The target was a cyclic nucleotide-binding protein from Bacteroidota. Its site was a largely helical surface, with exposed phenylalanines and leucines among charged side chains.

Target sequence: MKQLHECISENIQIIKDDLSEIISKFQFRDLKKGEYLLMSGNKCREMAFIESGYLRMFDLADGKEITLWIGSNSSFITSLSSFVFETPNYWNIQAVTDCKLLVISRQAHFELLKRFPKWMEFDNLLLARSFALLEQSMFSQLHTTAQQRYQVLFEENPAIFNHVPLQHIASMLGIMPETLSRLRKNLSRPIS

Starting minibinder sequence: HMTKKEKEEEFKILEYYFETFAGFALNRIDELLKYGTDKEKTKFFIDFYTNYIITLAELSEADR

Co-folded model of the target and the binder:
């Protein structure tokens, strides 16, 4: 739980005893590659912190997978509206690699929100970050080319290309795998 | 098996989420109205955040 401890303590000022109690509500969960943390149609009852590995969040539209996001180490992942409001969930969350997760139930998370104002501060920072990422993603899809989206991802998270199958990365960028393969080929060649 | 007190406490937490999401959306609308330079992008995001706030209000009423 060292990464979870660091993630929380780097973002809020919190005393050690309170942080220890908060962390104690998380439980270890291992997922093997291909296993689901959440399946479409099930209510989301937990939020996960990724200690290691990659999880993809995706939906099916007309038989095609549409990847919303791929989470990596030191990130939180959940189906937020379903987790908070107990509404139906349409997202699948699946391990793309073997994953080590730390999981907190909705009930435990809500109990922490009631007891620890600092946990509410941290939750608010996670929500603000998630909202900013959503806005950036929507803006990118409206006003950028596939090449620009690829270059931003490569600069921000190059390790994803070594651990996540190309088809899932392409889905997240909103392009076909063949297009992404060509972009990687063309951009790895010197242009003179 | 939630008591009446437990239901009221959960509703306060749901209000926190409604207010937080609505606050983010309203701040973005305000920023776009003040500083937005791309008319098409500005309109798209204002429409998106407006519908987002409406959806939040509907969810808040459903939880009552």
């Amino acid at each position: 739980m060292k990464q979870l401890h660091e993630c929380i303590s780097e973002n809020i000022q919190i005393i050690k005893d309170d942080l220890s109690e908060i962390i104690s509500k998380f439980q270890f969960r291992d997922l093997k590659k291909g296993e689901y943390l959440l399946m479409s149609g099930n209510k989301c009852r937990e939020m996960a912190f990724i200690e290691s590995g990659y999880l993809r969040m995706f939906d099916l539209a007309d038989g095609k997978e549409i990847t919303l996001w791929i989470g990596s180490n030191s990130s939180f992942i959940t189906s937020l509206s379903s987790f908070v409001f107990e509404t139906p969930n349409y997202w699948n969350i699946q391990a793309v690699t073997d994953c080590k997760l730390l999981v907190i139930s909705r009930q435990a998370h809500f109990e922490l929100l009631k007891r620890f104002p600092k946990w509410m501060e941290f939750d608010n920072l996670l929500l603000a970050r998630s909202f900013a990422l959503l806005e950036q993603s929507m803006f990118s899809q409206l006003h950028t080319t596939a090449q620009q989206r690829y270059q931003v991802l490569f600069e921000e998270n190059p390790a994803i290309f070594n651990h996540v199958p190309l088809q899932h990365i392409a889905s997240m960028l909103g392009i076909m795998p063949e297009t992404l393969s060509r972009l990687r080929k063309n951009l790895s060649r010197p242009i003179s | 098996h939630m008591t009446k007190k437990e239901k009221e406490e959960e509703f306060k937490i749901l209000e926190y989420y409604f207010e937080t999401f609505a606050g983010f959306a309203l701040n973005r609308i305000d920023e776009l109205l003040k500083y937005g330079t791309d008319k098409e992008k500005t309109k798209f995001f204002i429409d998106f955040y407006t519908n987002y706030i409406i959806t939040l209000a509907e969810l808040s009423e459903a939880d009552r």

The binder had 64 residues, so every higher residue number below belongs to the target. Binder helix 1 ran from target Phe110 and Lys114 past Leu127 to Glu135, while helix 2 ran back from target His143 past Phe131 to Phe85. All structures and effects on binding came from calculation, not experiment. Each mutant was compared with its parent, the best design up to that point.

## Mutant 1

Binder Leu14 to Trp was combined with Tyr49 to Trp. The leucine had touched target Val84, Phe85 and Phe110, while the tyrosine lay against Phe131 and hydrogen-bonded to Glu135. The pair was predicted to be neutral, and the parent was kept. Trp14 retained only Phe85, and Trp49 met Phe131 and Glu135 without the hydrogen bond. New packing by binder Tyr17 and Phe21 may have offset these losses.

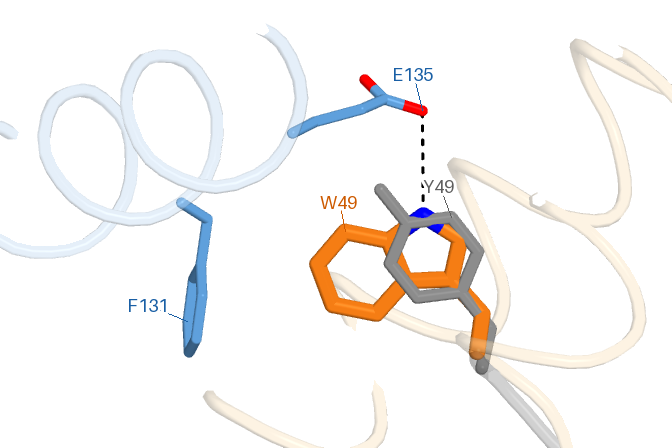
Tyr49 to Trp, with the old side chain in gray, the new one in orange, and target Phe131 and Glu135 in blue. Only one of the repeated predictions is pictured each time, with dashes for its possible hydrogen bonds; the description keeps to bonds found in a majority of the models.

## Mutant 2

Phe21 to Leu altered the middle of binder helix 1, where the ring had contacted target Leu80, Phe85 and Leu127. The result was a large predicted gain, and this mutant became the parent. Leu21 kept Leu80 and Leu127 but left Phe85, while binder Ala25 reached target Phe131 and binder Phe45 reached Leu142. A smaller, still hydrophobic side chain probably let the helices settle better against the site.

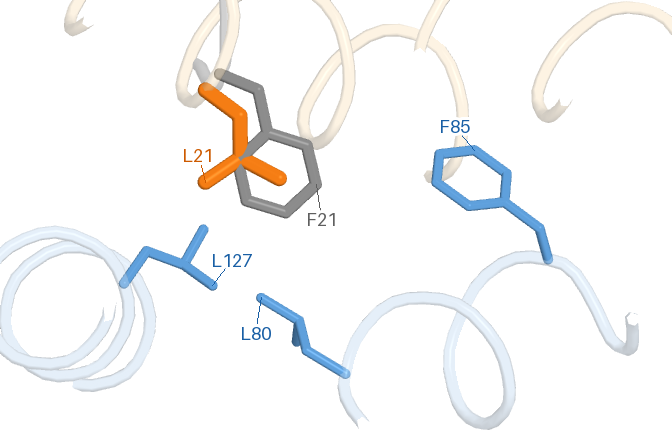
Phe21 to Leu beside target Leu80, Phe85 and Leu127.

## Mutant 3

Ala25 to Met lengthened a binder side chain whose methyl group had rested on target Phe131. The mutant ranked lower and was discarded. Met25 still touched Phe131, but binder Leu21 lost target Leu127 and binder Tyr52 lost Phe131. Despite new contacts around target Phe139 and Leu142, the extra bulk seemed to pry the middle of the interface apart.

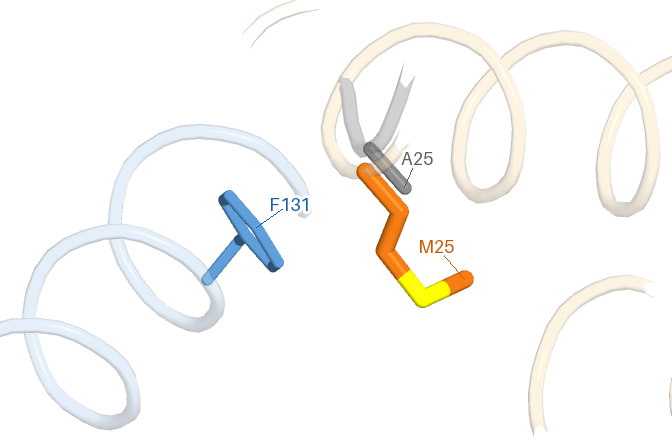
Ala25 to Met next to target Phe131.

## Mutant 4

Binder Glu8 to Lys accompanied Tyr52 to Phe. Glu8 had no persistent partner, whereas Tyr52, on helix 2, lay against target Phe131 and Leu134. The ranking was essentially unchanged, so the parent stayed. Lys8 also remained free, and Phe52 kept only Phe131, suggesting that neither the charge at position 8 nor the hydroxyl at 52 mattered much.

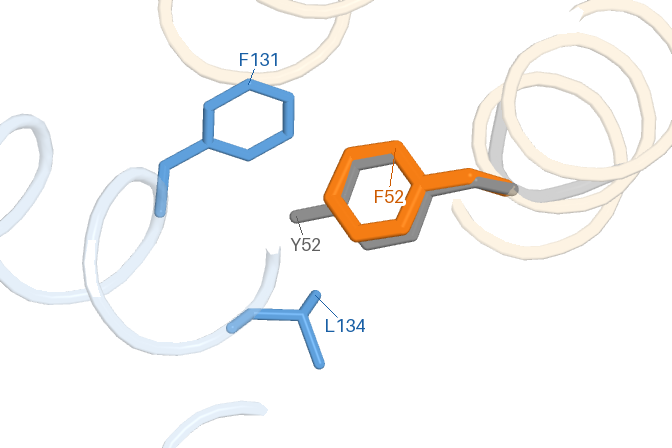
Tyr52 to Phe with target Phe131 and Leu134.

## Mutant 5

Phe24 to Ser and Arg28 to His changed successive turns of binder helix 1. Phe24 had covered target Leu127, Ala128 and Phe131; Arg28 had leaned on Phe131 and formed a salt bridge with Glu135. A large predicted loss ruled the pair out. Ser24 touched only Phe131. His28 contacted Phe131, Glu135 and Met138 and hydrogen-bonded to the Phe131 backbone, but the salt bridge was gone, and binder Glu31 approached the like-charged Glu135. Poorer burial and charge pairing may both have contributed.

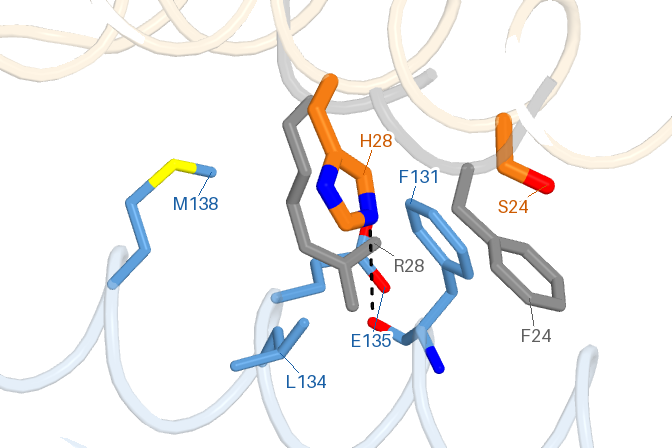
Phe24 to Ser and Arg28 to His near target Phe131, Glu135 and Met138, with the old binder superimposed on the new pose.

## Mutant 6

Binder Glu10 to Phe was paired with Ile13 to Leu. Glu10 had formed a salt bridge with target Arg106 and touched Phe110, although it sat near the like-charged Glu86. Ile13 had contacted Phe110, Leu113 and Lys114. The mutant ranked far lower and was dropped. It could not be placed reliably on the target, so new contacts could not explain the loss, and the two effects were inseparable.

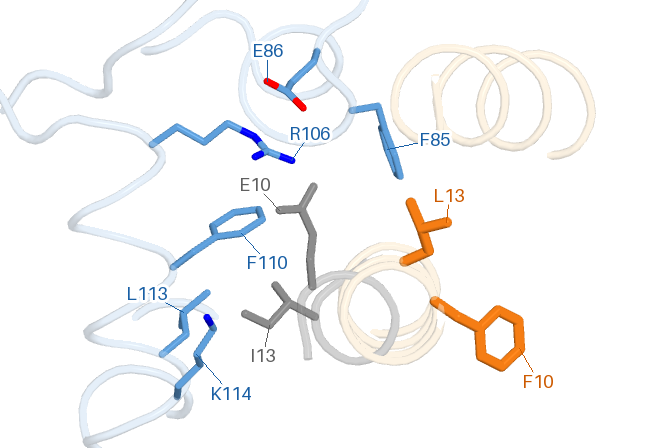
Glu10 to Phe and Ile13 to Leu, overlaid on the parent's pose near target Glu86, Arg106, Phe110 and Lys114.

## Mutant 7

Glu10 to Ile, made alone, replaced the same binder acid beside target Arg106, Phe110 and Glu86. It was predicted to be strongly deleterious and was not kept. Again, no dependable binding geometry emerged. Both hydrophobic replacements removed the charge that paired with Arg106, suggesting that this salt bridge outweighed any repulsion from Glu86.

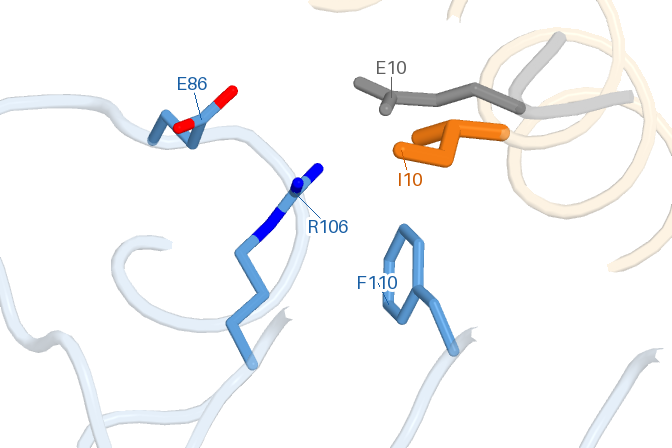
Glu10 to Ile, overlaid on the parent's pose with target Glu86, Arg106 and Phe110.

## Mutant 8

This binder carried Tyr16 to Trp and Tyr52 to Leu. Tyr16 had touched target Met120 and Leu127 and hydrogen-bonded to Asp123 and the Asn124 backbone; Tyr52 had met Phe131 and Leu134. The outcome was a predicted loss, leaving the parent in place. Trp16 lay against all the tyrosine's partners but made no hydrogen bonds to them, and Leu52 only grazed Phe131. Either the lost polar bonds or the thinner packing could have been responsible.

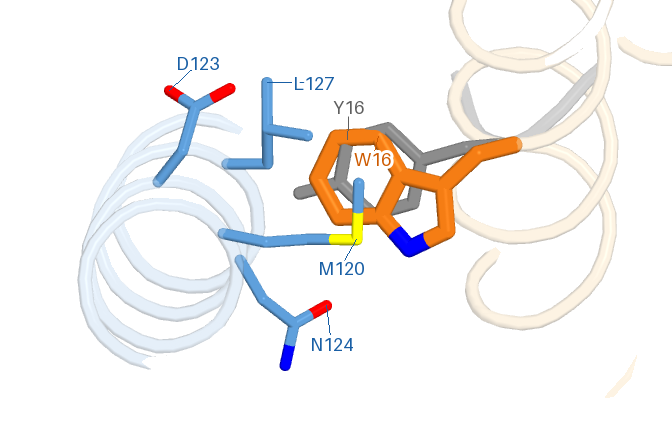
Tyr16 to Trp among target Met120, Asp123, Asn124 and Leu127.

## Mutant 9

Glu9 to Ile and Ala25 to Gly both fell in binder helix 1. Glu9 had formed a salt bridge with target Lys114, and Ala25 had touched Phe131. Together they ranked far lower and were rejected. The modelled complex was too uncertain to interpret. Glycine may have destabilized the helix as well as removing a packing methyl group, but the loss of the acid could also have mattered.

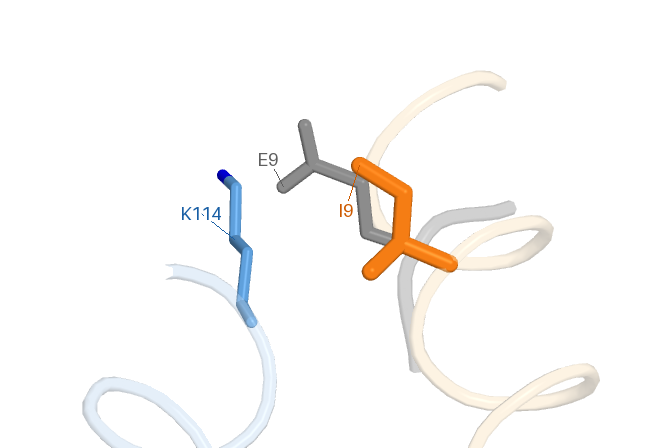
Glu9 to Ile beside target Lys114.

## Mutant 10

Phe24 to Met replaced the binder ring lying over target Leu127, Ala128 and Phe131. The mutation was predicted to be deleterious, so phenylalanine stayed. Met24 reached the same residues, and the contacts alone therefore did not explain the difference. A broad, rigid ring probably covered this patch better than a flexible chain.

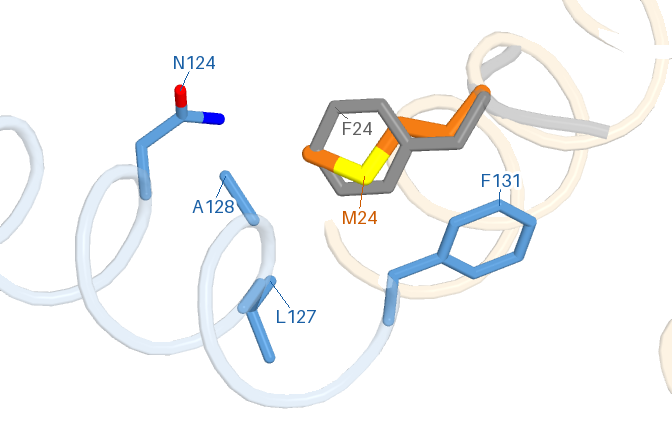
Phe24 to Met with target Asn124, Leu127, Ala128 and Phe131.

## Mutant 11

Ser60 to Leu and Asp63 to Ser altered the end of binder helix 2. Ser60 had only brushed target Phe85, and Asp63 had sat near the negative charge of Glu86. This mutant ranked higher and became the parent. Leu60 packed against Phe85, while Ser63 made glancing contact with that ring. Better hydrophobic coverage, relief of charge repulsion, or both could account for the predicted gain.

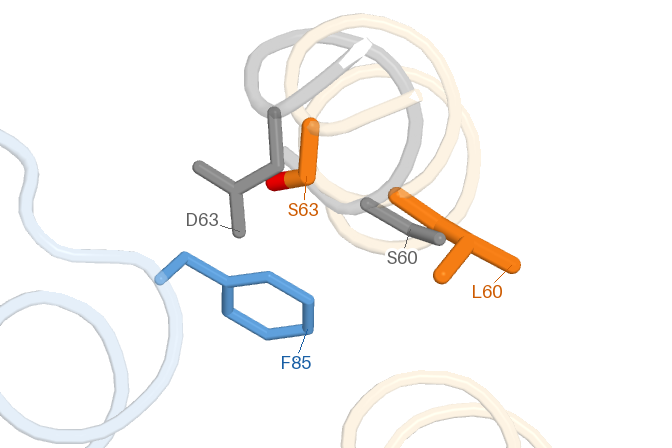
Ser60 to Leu and Asp63 to Ser near target Phe85.

## Mutant 12

Binder Tyr17 to Arg came with Tyr49 to Phe. Tyr17 had nestled among target Val84, Phe110, Leu113 and Leu127, hydrogen-bonding to His109 and Asp123. Tyr49 had touched Phe131 and Phe139 and hydrogen-bonded to Glu135. The predicted loss was large, and neither mutation was retained. No trustworthy placement was obtained. Both mutations removed a bonding hydroxyl, so either might have contributed.

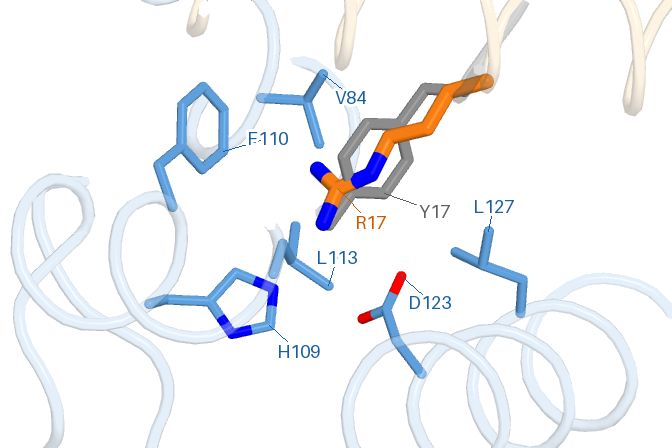
Tyr17 to Arg, overlaid on the parent's pose among target Val84, His109, Phe110, Leu113, Asp123 and Leu127.

## Mutant 13

Tyr17 to Arg was next made alone, replacing the binder ring in the hydrophobic pocket beside target His109 and Asp123. It ranked far below the parent, which was kept. The binder again lacked a reliable position, showing that this mutation sufficed without Phe49. Although arginine could in principle pair with Asp123, its charge was probably costly to bury among nonpolar side chains.

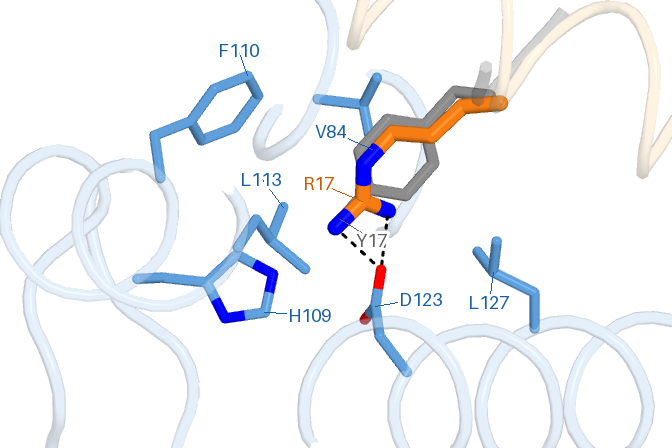
Tyr17 to Arg with target Val84, His109, Phe110, Leu113, Asp123 and Leu127.

## Mutant 14

Binder Glu19 to Asp was combined with Phe45 to Lys. Glu19 had no lasting target contact, while Phe45, on helix 2, had touched Phe139, Leu142 and His143. The combination was predicted to be beneficial and became the parent. Asp19 remained unengaged, Lys45 kept Phe139 and His143, and binder Lys41 gained a hydrogen bond to the target Leu142 backbone. Lysine's long hydrocarbon stem and polar tip may have suited this edge of the site, although neither mutation was tested alone.

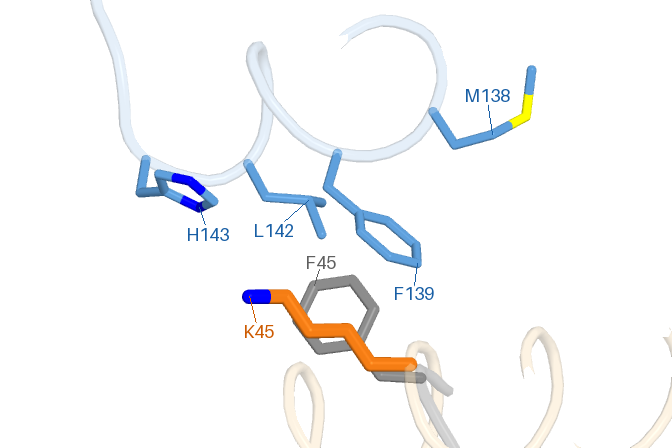
Phe45 to Lys near target Met138, Phe139, Leu142 and His143.

## Mutant 15

Tyr17 to Arg was joined by Phe24 to Glu. Binder Tyr17 had occupied the pocket by target His109 and Asp123, and Phe24 had covered Leu127, Ala128 and Phe131. A large predicted loss left the parent unchanged. No credible arrangement emerged, plausibly because both charges faced hydrophobic surfaces. Since Arg17 alone had been so damaging, the contribution of Glu24 remained unknown.

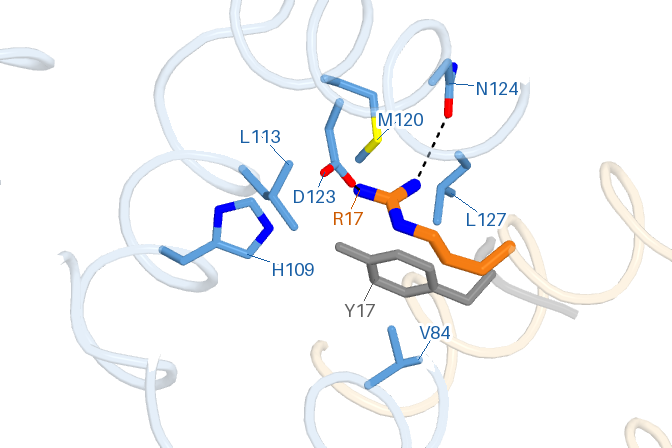
Tyr17 to Arg amid target residues including Val84, His109, Asp123 and Leu127.

## Mutant 16

Glu9 to Met and Thr20 to Val made binder helix 1 less polar. Glu9 had paired with target Lys114, and Thr20 had touched Leu127. The mutant ranked level with the parent and was not adopted. Met9 lay along Lys114, and Val20, similar in shape to threonine, kept Leu127. The salt bridge thus appeared replaceable, at least in this combination.

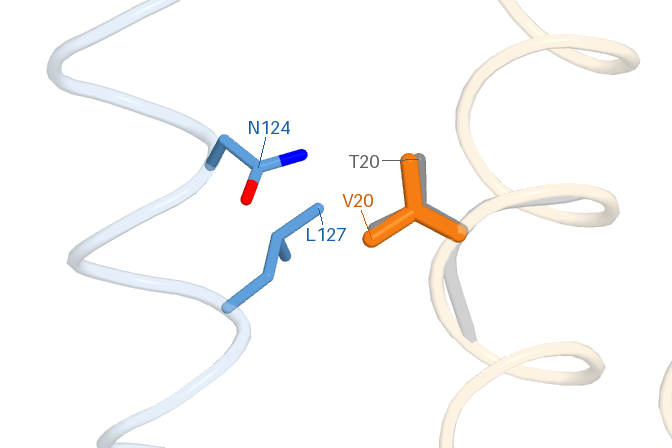
Thr20 to Val beside target Asn124 and Leu127.

## Mutant 17

Arg28 to Ile replaced the binder side chain that had rested on target Phe131 and formed a salt bridge with Glu135. It was predicted to be strongly deleterious, and arginine was retained. Ile28 touched only Phe131; binder Tyr49 also lost its hydrogen bond to Glu135, and binder Tyr52 lost Leu134. Arginine probably organized a polar network around Glu135, consistent with the predicted loss for the mutant containing His28.

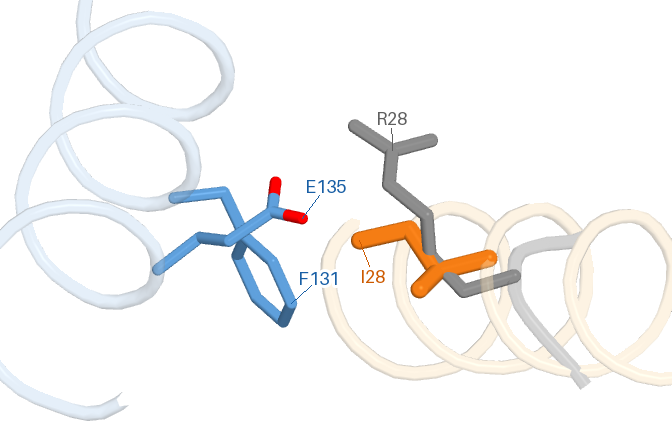
Arg28 to Ile with target Phe131 and Glu135.

## The resulting design

The best design was Mutant 14, which ranked far higher than the start and had a confidently predicted interface. It had accumulated Phe21 to Leu, Ser60 to Leu, Asp63 to Ser, Glu19 to Asp and Phe45 to Lys.

Final sequence: HMTKKEKEEEFKILEYYFDTLAGFALNRIDELLKYGTDKEKTKFKIDFYTNYIITLAELLEASR

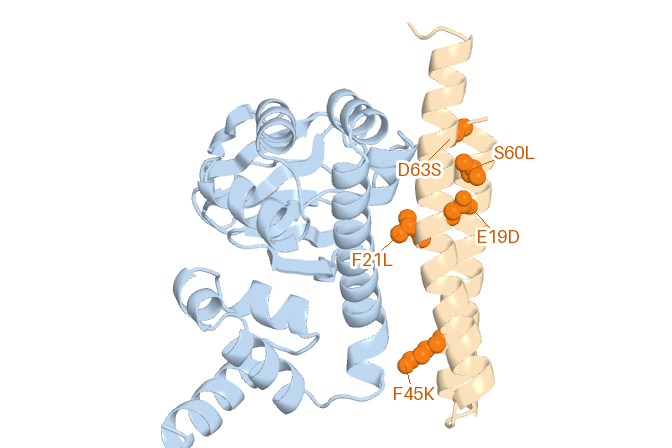
The final complex, with the target in pale blue, the binder in pale orange, and side chains differing from the start as orange spheres.

For this target, the predictions favored a closely fitted hydrophobic face held by specific polar contacts. Single mutations gave the clearest support for binder Tyr17 in the pocket by target His109 and Asp123, Glu10 opposite Arg106, and Arg28 opposite Glu135. In the middle of binder helix 1, size and shape mattered: leucine was preferred at 21, phenylalanine at 24 and a small alanine at 25.

Paired mutations gave more tentative support for hydrogen-bonding tyrosine at binder position 16, an aromatic ring at 52, lysine at 45, leucine at 60 against target Phe85, and an uncharged residue at 63 near target Glu86. The changes to avoid were putting charge into the Tyr17 pocket, replacing the charged binder residues at 10 or 28 with hydrophobic ones, and crowding positions 21 and 25.